Biochemist: Which surface of the target does the binder cover?

Structural biologist: Two helical stretches and an adjoining loop on a four helix bundle protein from Niastella vici. The structures and binding changes here are all predictions, not measurements.

Biochemist: The target sequence is: MSINTFLDLEVYQLAHKFAMKIFEITHRFPPEEKYSLTDQIRRSSRSIAVNTAEGWGKRLYVGNFKRHLVDGMGSLEESKSWLLFAKDCNYIAIDIYNQLFAEAEVLGSKLRRLYDNWKDFNT

The starting binder, a nanobody numbered sequentially along its chain, is: QVQLQESGGGLVQAGGSLRLSCAASGSVTSNTIMGWYRQAPGKQRELLASILGDRPFLYADSVKDRFTISRDNAKNTVYLQINSLKPEDTAVYYCNSNGFARGGRLEDYWGQGTQVTVSS

Predicted structure:
């Protein structure tokens, strides 16, 4: 399978799917969170995918791509922290939180793998 | 209040299929997550699949290739199609409803469960 655009990157596809799950579940969150927790977790979860795409666009310079992947990793950890708040505030059930957290962990390992192996993608 | 009644369980040979049904009564809205769980003897109850409104939301990795959650909005019924059954799928299967009550409090409701037994 060839990688011609950022849409072909598994990391991008997983990040986009994760952000869409966050979008769906946060629709249920209380209105008073609209400009706080809801806004923040939507921003941080989308940032994972956006950083992957932006890094892909700058991939001619390996350092630039890897820097954006690190920014994506940071946004992933931020999203995990917001998920913990959502669980502790009782906005999501524990089993839903555990599943979303596990998906975030898989995404994190894929991000790290892409970071470690970027040269292989260019060859 | 939400009341849930599961049906469709039974004894089936390995490789077979069943369709589990969960009829819901009471206050189920588009913001309610309906889910299917199972619990085998001596094990913790595990989330298998969930549906938010009328769209599937989450699947456990262990079942995502074999199980499909769906909903009939007209009948207020959620289904779990369970295919390619294996002896390790033997468990009591529970329907769950998770939604917000008036006042914003998250509430869980559970059915009584339906037994699925898979023989080799």
């Amino acid at each position: 399978m060839s990688i011609n655009t950022f849409l072909d990157l598994e990391v991008y596809q997983l990040a986009h799917k994760f952000a869409m799950k966050i979008f769906e579940i946060t629709h249920r969150f209380p209105p008073e969170e609209k400009y706080s927790l809801t806004d923040q977790i939507r921003r941080s979860s989308r940032s994972i995918a956006v950083n992957t795409a932006e890094g892909w666009g700058k991939r001619l310079y390996v350092g630039n791509f890897k820097r954006h992947l690190v920014d994506g990793m940071g946004s992933l950890e931020e999203s995990k922290s917001w998920l913990l708040f959502a669980k502790d505030c009782n906005y999501i059930a524990i089993d839903i939180y555990n599943q979303l957290f596990a998906e975030a962990e898989v995404l994190g390992s894929k991000l790290r793998r892409l970071y470690d192996n970027w040269k292989d993608f260019n060859t | 209040q939400v009341q849930l009644q599961e049906s469709g369980g039974g004894l089936v040979q390995a490789g077979g299929s069943l369709r589990l049904s969960c009829a819901a009564s009471g206050s189920v809205t588009s913001n309610t997550i309906m889910g299917w769980y199972r619990q085998a003897p001596g094990k913790q109850r595990e989330l298998l699949a969930s549906i938010l409104g009328d769209r599937p939301f989450l699947y456990a990795d262990s079942v995502k290739d074999r199980f499909t959650i769906s909903r009939d909005n007209a009948k207020n019924t959620v289904y779990l199609q369970i295919n390619s059954l294996k002896p390790e799928d033997t468990a009591v299967y529970y329907c769950n409803s998770n939604g917000f009550a008036r006042g914003g409090r998250l509430e869980d409701y559970w059915g009584q469960g339906t037994q699925v037994t898979v023989s080799s």

What does p.Phe57Asn in the binder's CDR2 do?

Structural biologist: It is predicted to be severely damaging. Phe57 rests against target Lys21 and Ile25, and with asparagine no reliable complex emerges. A small polar group probably cannot cover that greasy patch.

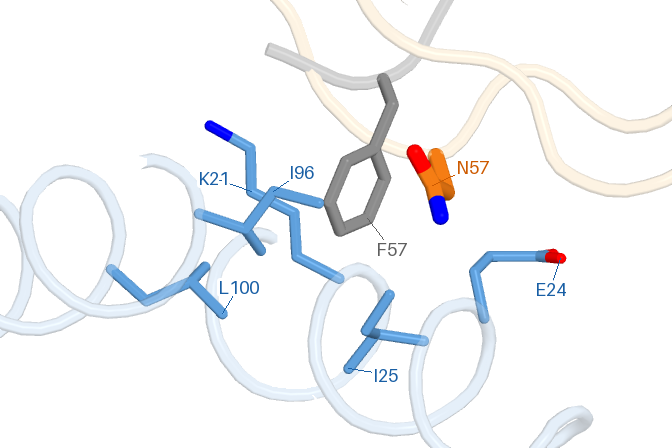
Replacement p.Phe57Asn near target Lys21 and Ile25, with the old side chain gray, the new one orange and target residues blue. Dashes in these pictures mark polar contacts in a single prediction; some don't hold up in repeat predictions, and the text doesn't count them.

Biochemist: What about p.Phe100His/p.Leu106Phe in CDR3?

Structural biologist: This pair is also predicted to be very damaging. Phe100 lies against target Arg28 and Tyr91, while histidine keeps only Arg28. Phe106 retains leucine's contacts with the target loop and adds Tyr91, but binder Asn31 stops packing against target Arg28. The blame cannot be divided.

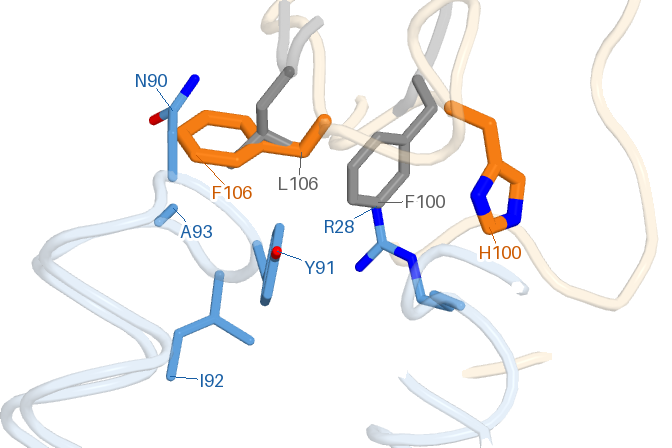
Replacement p.Phe100His/p.Leu106Phe near target Arg28 and Tyr91.

Biochemist: And p.Phe100Ser?

Structural biologist: The prediction is plainly damaging. Serine loses target Tyr91 and only grazes Arg28, suggesting that a large ring is needed to span them.

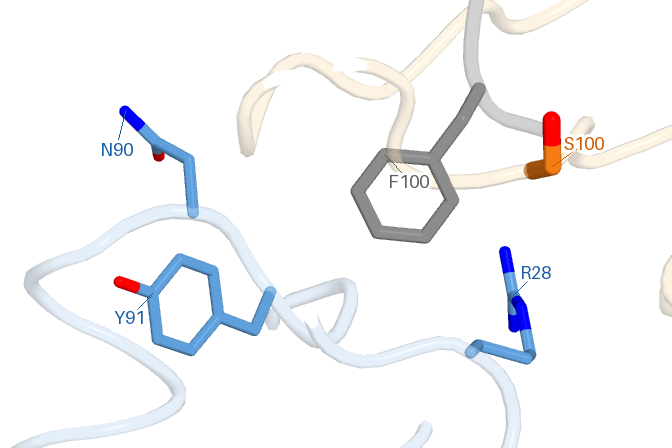
Replacement p.Phe100Ser near target Arg28 and Tyr91.

Biochemist: How does p.Leu106Gln fare?

Structural biologist: It is predicted to be damaging. Leucine nestles against target Asn90, Ile92 and Ala93. Glutamine trades this for a hydrogen bond to the Asn90 backbone, apparently too little return for the lost nonpolar contact.

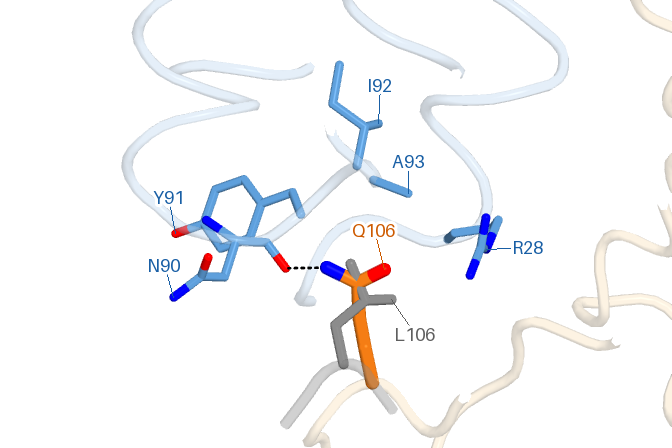
Replacement p.Leu106Gln beside target Asn90, Ile92 and Ala93.

Biochemist: What happens with p.Ser50Asp in CDR2?

Structural biologist: That step is predicted to be highly damaging. Serine just brushes target Ile96, and aspartate leaves no dependable binding arrangement. Burying a charge beside a hydrophobic side chain may be the cost.

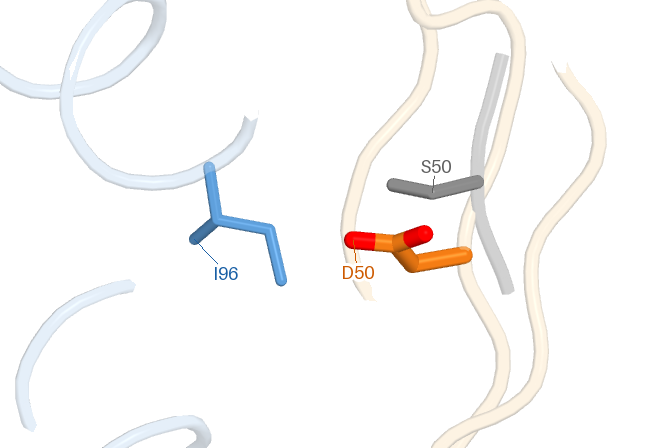
Replacement p.Ser50Asp near target Ile96.

Biochemist: And p.Leu52Asn/p.Phe57Leu?

Structural biologist: Together they are predicted to be severely damaging. Leu52 covers target Glu24 and Arg28, next to Phe57 on target Lys21 and Ile25. The variant has no trustworthy placement, perhaps because both replacements reduce the nonpolar surface facing this helix.

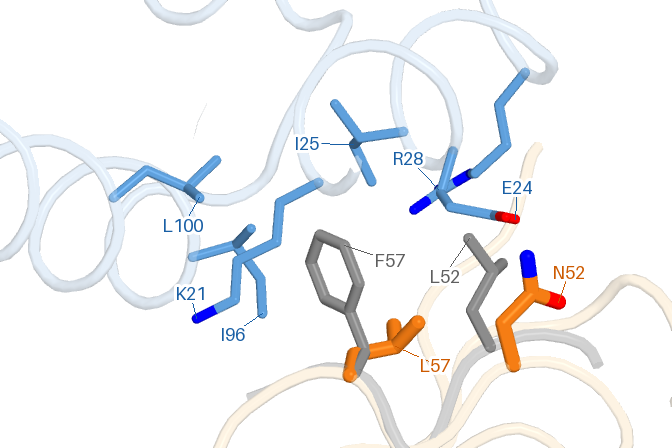
Replacement p.Leu52Asn/p.Phe57Leu, laid onto the baseline's pose, near target Lys21, Glu24, Ile25 and Arg28.

Biochemist: What of p.Ile33Phe/p.Phe57Leu?

Structural biologist: Again the prediction is strongly damaging, with no convincing complex. Ile33, in CDR1, sits among target Ile25, Arg28 and Ile96. A ring might crowd that space, but the simultaneous loss of Phe57 could equally be responsible.

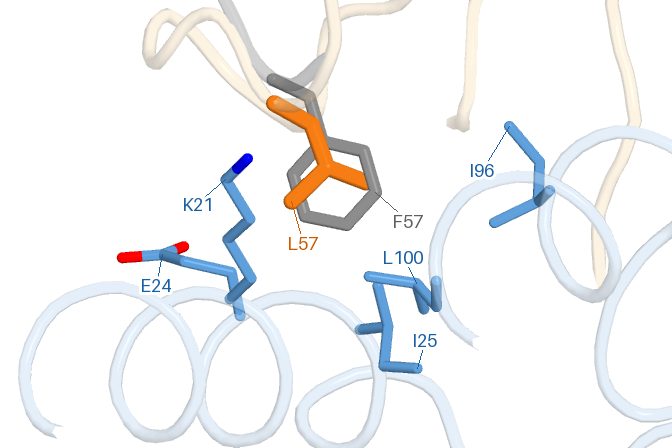
Replacement p.Phe57Leu, one of the pair, near target Lys21 and Ile25.

Biochemist: What does p.Gly99Asp in CDR3 do?

Structural biologist: It is predicted to be advantageous and becomes the baseline. Glycine hardly reaches target Arg28, whereas aspartate forms a salt bridge with it, the likely source of the gain. Binder Leu47 and Leu58 also pick up target Gln99 and Leu100, respectively.

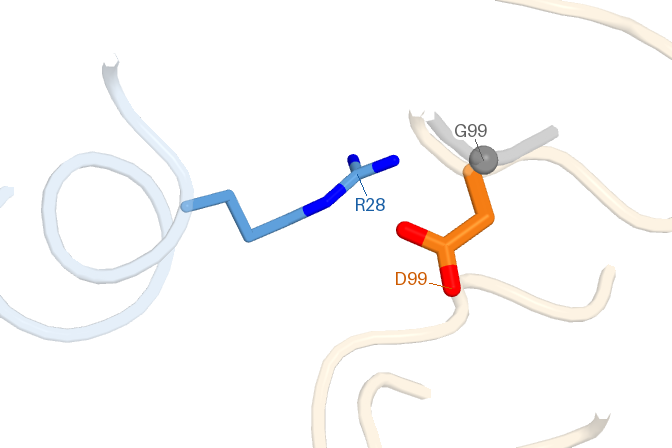
Replacement p.Gly99Asp beside target Arg28.

Biochemist: And p.Leu106Tyr on that baseline?

Structural biologist: Tyrosine is predicted to be very damaging. Leucine here contacts target Asn90, Tyr91 and Ile92. Tyrosine makes a backbone-to-backbone hydrogen bond with Asn90 and touches Ala93, but loses Tyr91 and Ile92. The ring may fit this loop poorly.

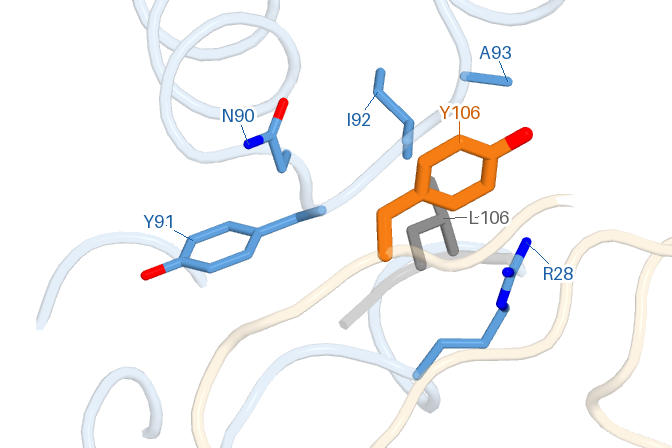
Replacement p.Leu106Tyr against target Asn90 through Ala93.

Biochemist: How about p.Arg55Phe/p.Leu106Met?

Structural biologist: The combination is predicted to be damaging. In CDR2, Arg55 gives up a salt bridge with target Glu24, and phenylalanine lies against Lys21 and Glu24 instead. Methionine keeps leucine's loop contacts and adds target Ala93. Elsewhere, binder Tyr37, Leu47 and Leu58 lose packing on target Asp95, Gln99 and Leu100, which may outweigh the additions.

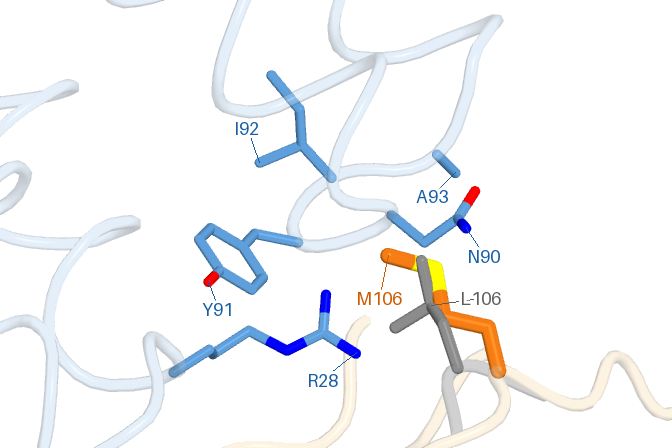
Replacement p.Leu106Met, one of the pair, against target Asn90 through Ala93.

Biochemist: And p.Arg55Phe/p.Tyr59Trp?

Structural biologist: This step is predicted to be advantageous, and both replacements enter the baseline. Phe55 again exchanges the salt bridge for packing on target Glu24. Tyr59 only skims target Gln99, but tryptophan spreads across Ile96, Gln99 and Leu100. Its broader ring plausibly buries more hydrophobic surface, though neither replacement is assessed alone.

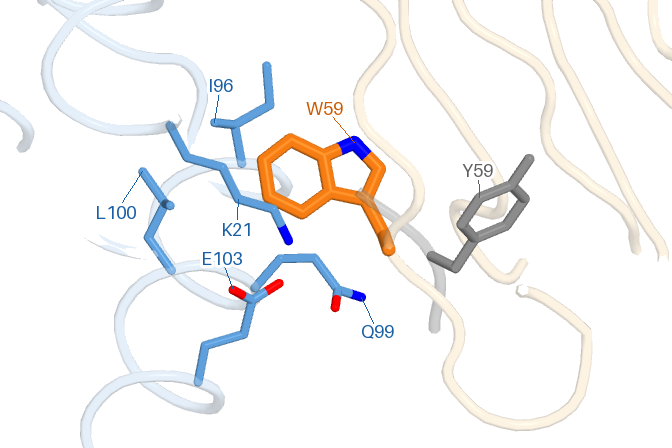
Replacement p.Tyr59Trp, one of the pair, near target Ile96, Gln99 and Leu100.

Biochemist: What comes of p.Leu52Glu/p.Phe57Arg?

Structural biologist: A severely damaging result is predicted, with no credible complex. Leu52 now covers target Ile25 and Arg28, and Phe57 covers Lys21. Glutamate might seem a partner for Arg28, but the pair puts charges where nonpolar contacts were, and Arg57 could repel target Lys21.

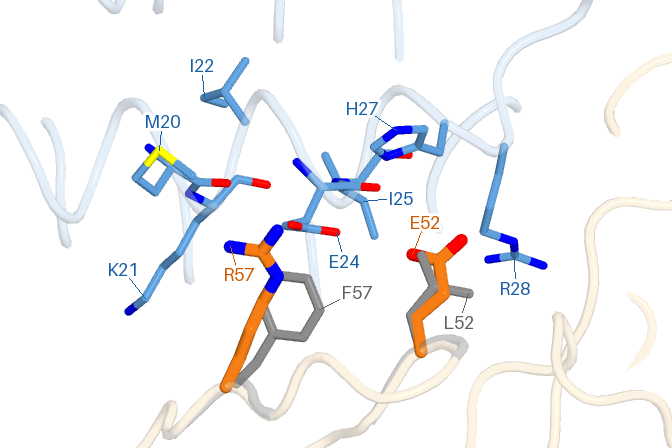
Replacement p.Leu52Glu/p.Phe57Arg, laid onto the baseline's pose, near target Lys21, Ile25 and Arg28.

Biochemist: And p.Leu58Gln in CDR2?

Structural biologist: It is predicted to be highly damaging. The variant cannot be placed reliably, although Leu58 makes only glancing contact with target Lys21 and Glu103 in this baseline. Those contacts do not explain so large an effect.

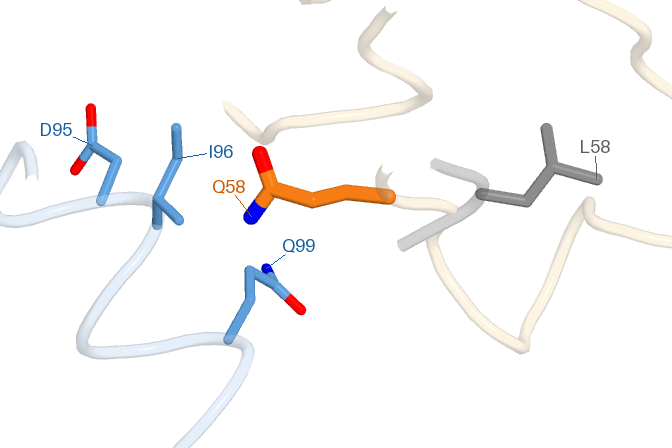
Replacement p.Leu58Gln, laid onto the baseline's pose, with target Asp95, Ile96 and Gln99.

Biochemist: What about p.Gly104Ala/p.Arg105Lys in CDR3?

Structural biologist: The pair is predicted to be damaging. Both positions merely brush target Asn90, before and after. However, binder Asn31 and Asn98 lose backbone hydrogen bonds to target Arg28, so a change in loop shape may be responsible.

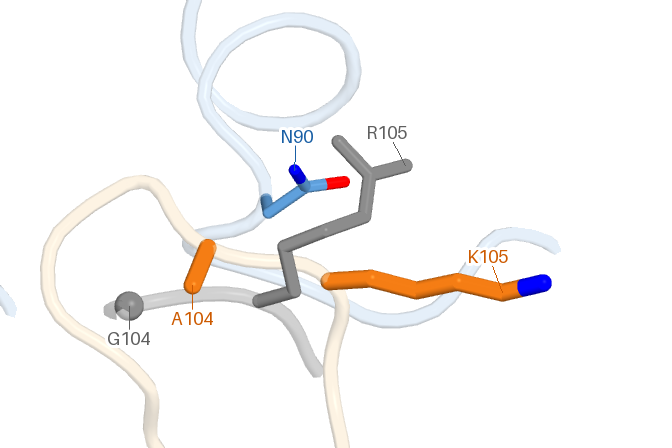
Replacement p.Gly104Ala/p.Arg105Lys near target Asn90, with the old binder laid onto the new pose.

Biochemist: How does p.Asn31Thr in CDR1 fare?

Structural biologist: Threonine is predicted to be advantageous and joins the baseline. Like asparagine, it lies against target Arg28 and makes a backbone hydrogen bond with it. Binder Phe57 gains target Glu24, but the local contacts offer no clear explanation.

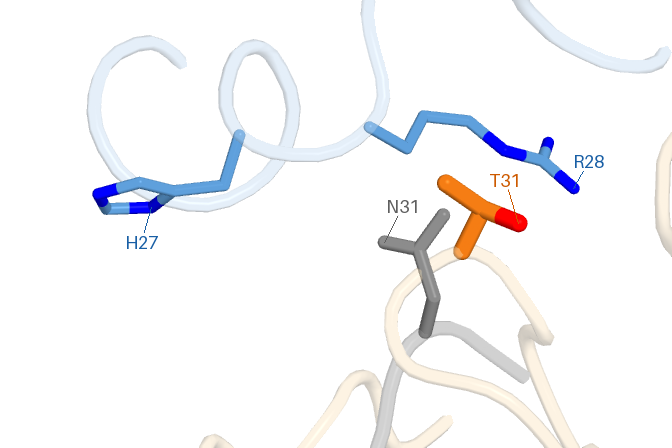
Replacement p.Asn31Thr beside target His27 and Arg28.

Biochemist: And p.Phe57Leu by itself?

Structural biologist: It is predicted to be severely damaging. Phenylalanine spans target Lys21, Glu24 and Ile25, while leucine keeps only Lys21, and a new backbone hydrogen bond from binder Leu58 to Lys21 does not compensate. Hydrophobicity alone seems insufficient without the ring's breadth. This replacement could also account for the damage in both earlier pairs containing it.

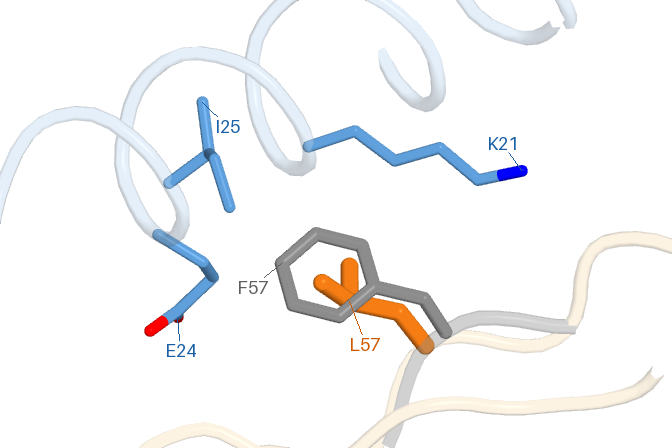
Replacement p.Phe57Leu near target Lys21, Glu24 and Ile25.

Biochemist: Which design is best overall?

Structural biologist: The one carrying p.Asn31Thr/p.Arg55Phe/p.Tyr59Trp/p.Gly99Asp. It is predicted to bind far better than the start, with a confidently modelled interface.

Its sequence is: QVQLQESGGGLVQAGGSLRLSCAASGSVTSTTIMGWYRQAPGKQRELLASILGDFPFLWADSVKDRFTISRDNAKNTVYLQINSLKPEDTAVYYCNSNDFARGGRLEDYWGQGTQVTVSS

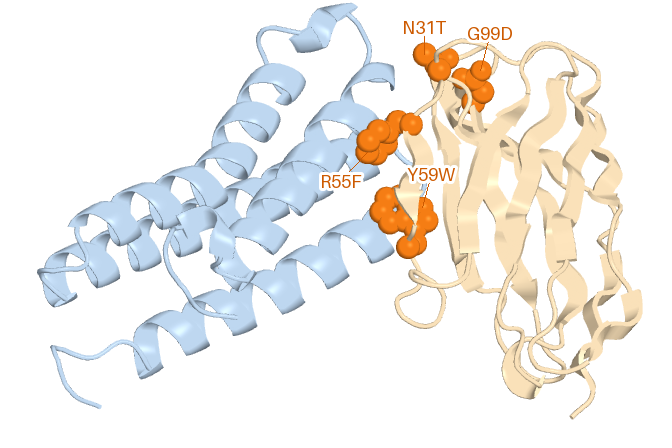
The final complex, with the target pale blue, the binder pale orange and side chains that differ from the start as orange spheres.

Biochemist: So what does this target want from a binder?

Structural biologist: The predictions favor broad nonpolar cover on the helices: binder Phe57 across target Lys21, Glu24 and Ile25, Leu52 and Ile33 nearby, and Trp59, introduced with Phe55, over target Ile96, Gln99 and Leu100. Target Arg28 is a hub, receiving hydrogen bonds from binder Thr31 and Asn98 and packing from Phe100. Aspartate is favored at binder position 99, although its salt bridge is not evident in the final model. Framework Tyr37 hydrogen-bonds to target Asp95, and leucine at binder position 106 suits the target loop better than any alternative tried.

The predictions argue against shrinking binder Phe57 or Phe100, putting aspartate at 50 or glutamine at 58, bringing charges into 52 and 57 together, and altering Gly104 and Arg105 as a pair.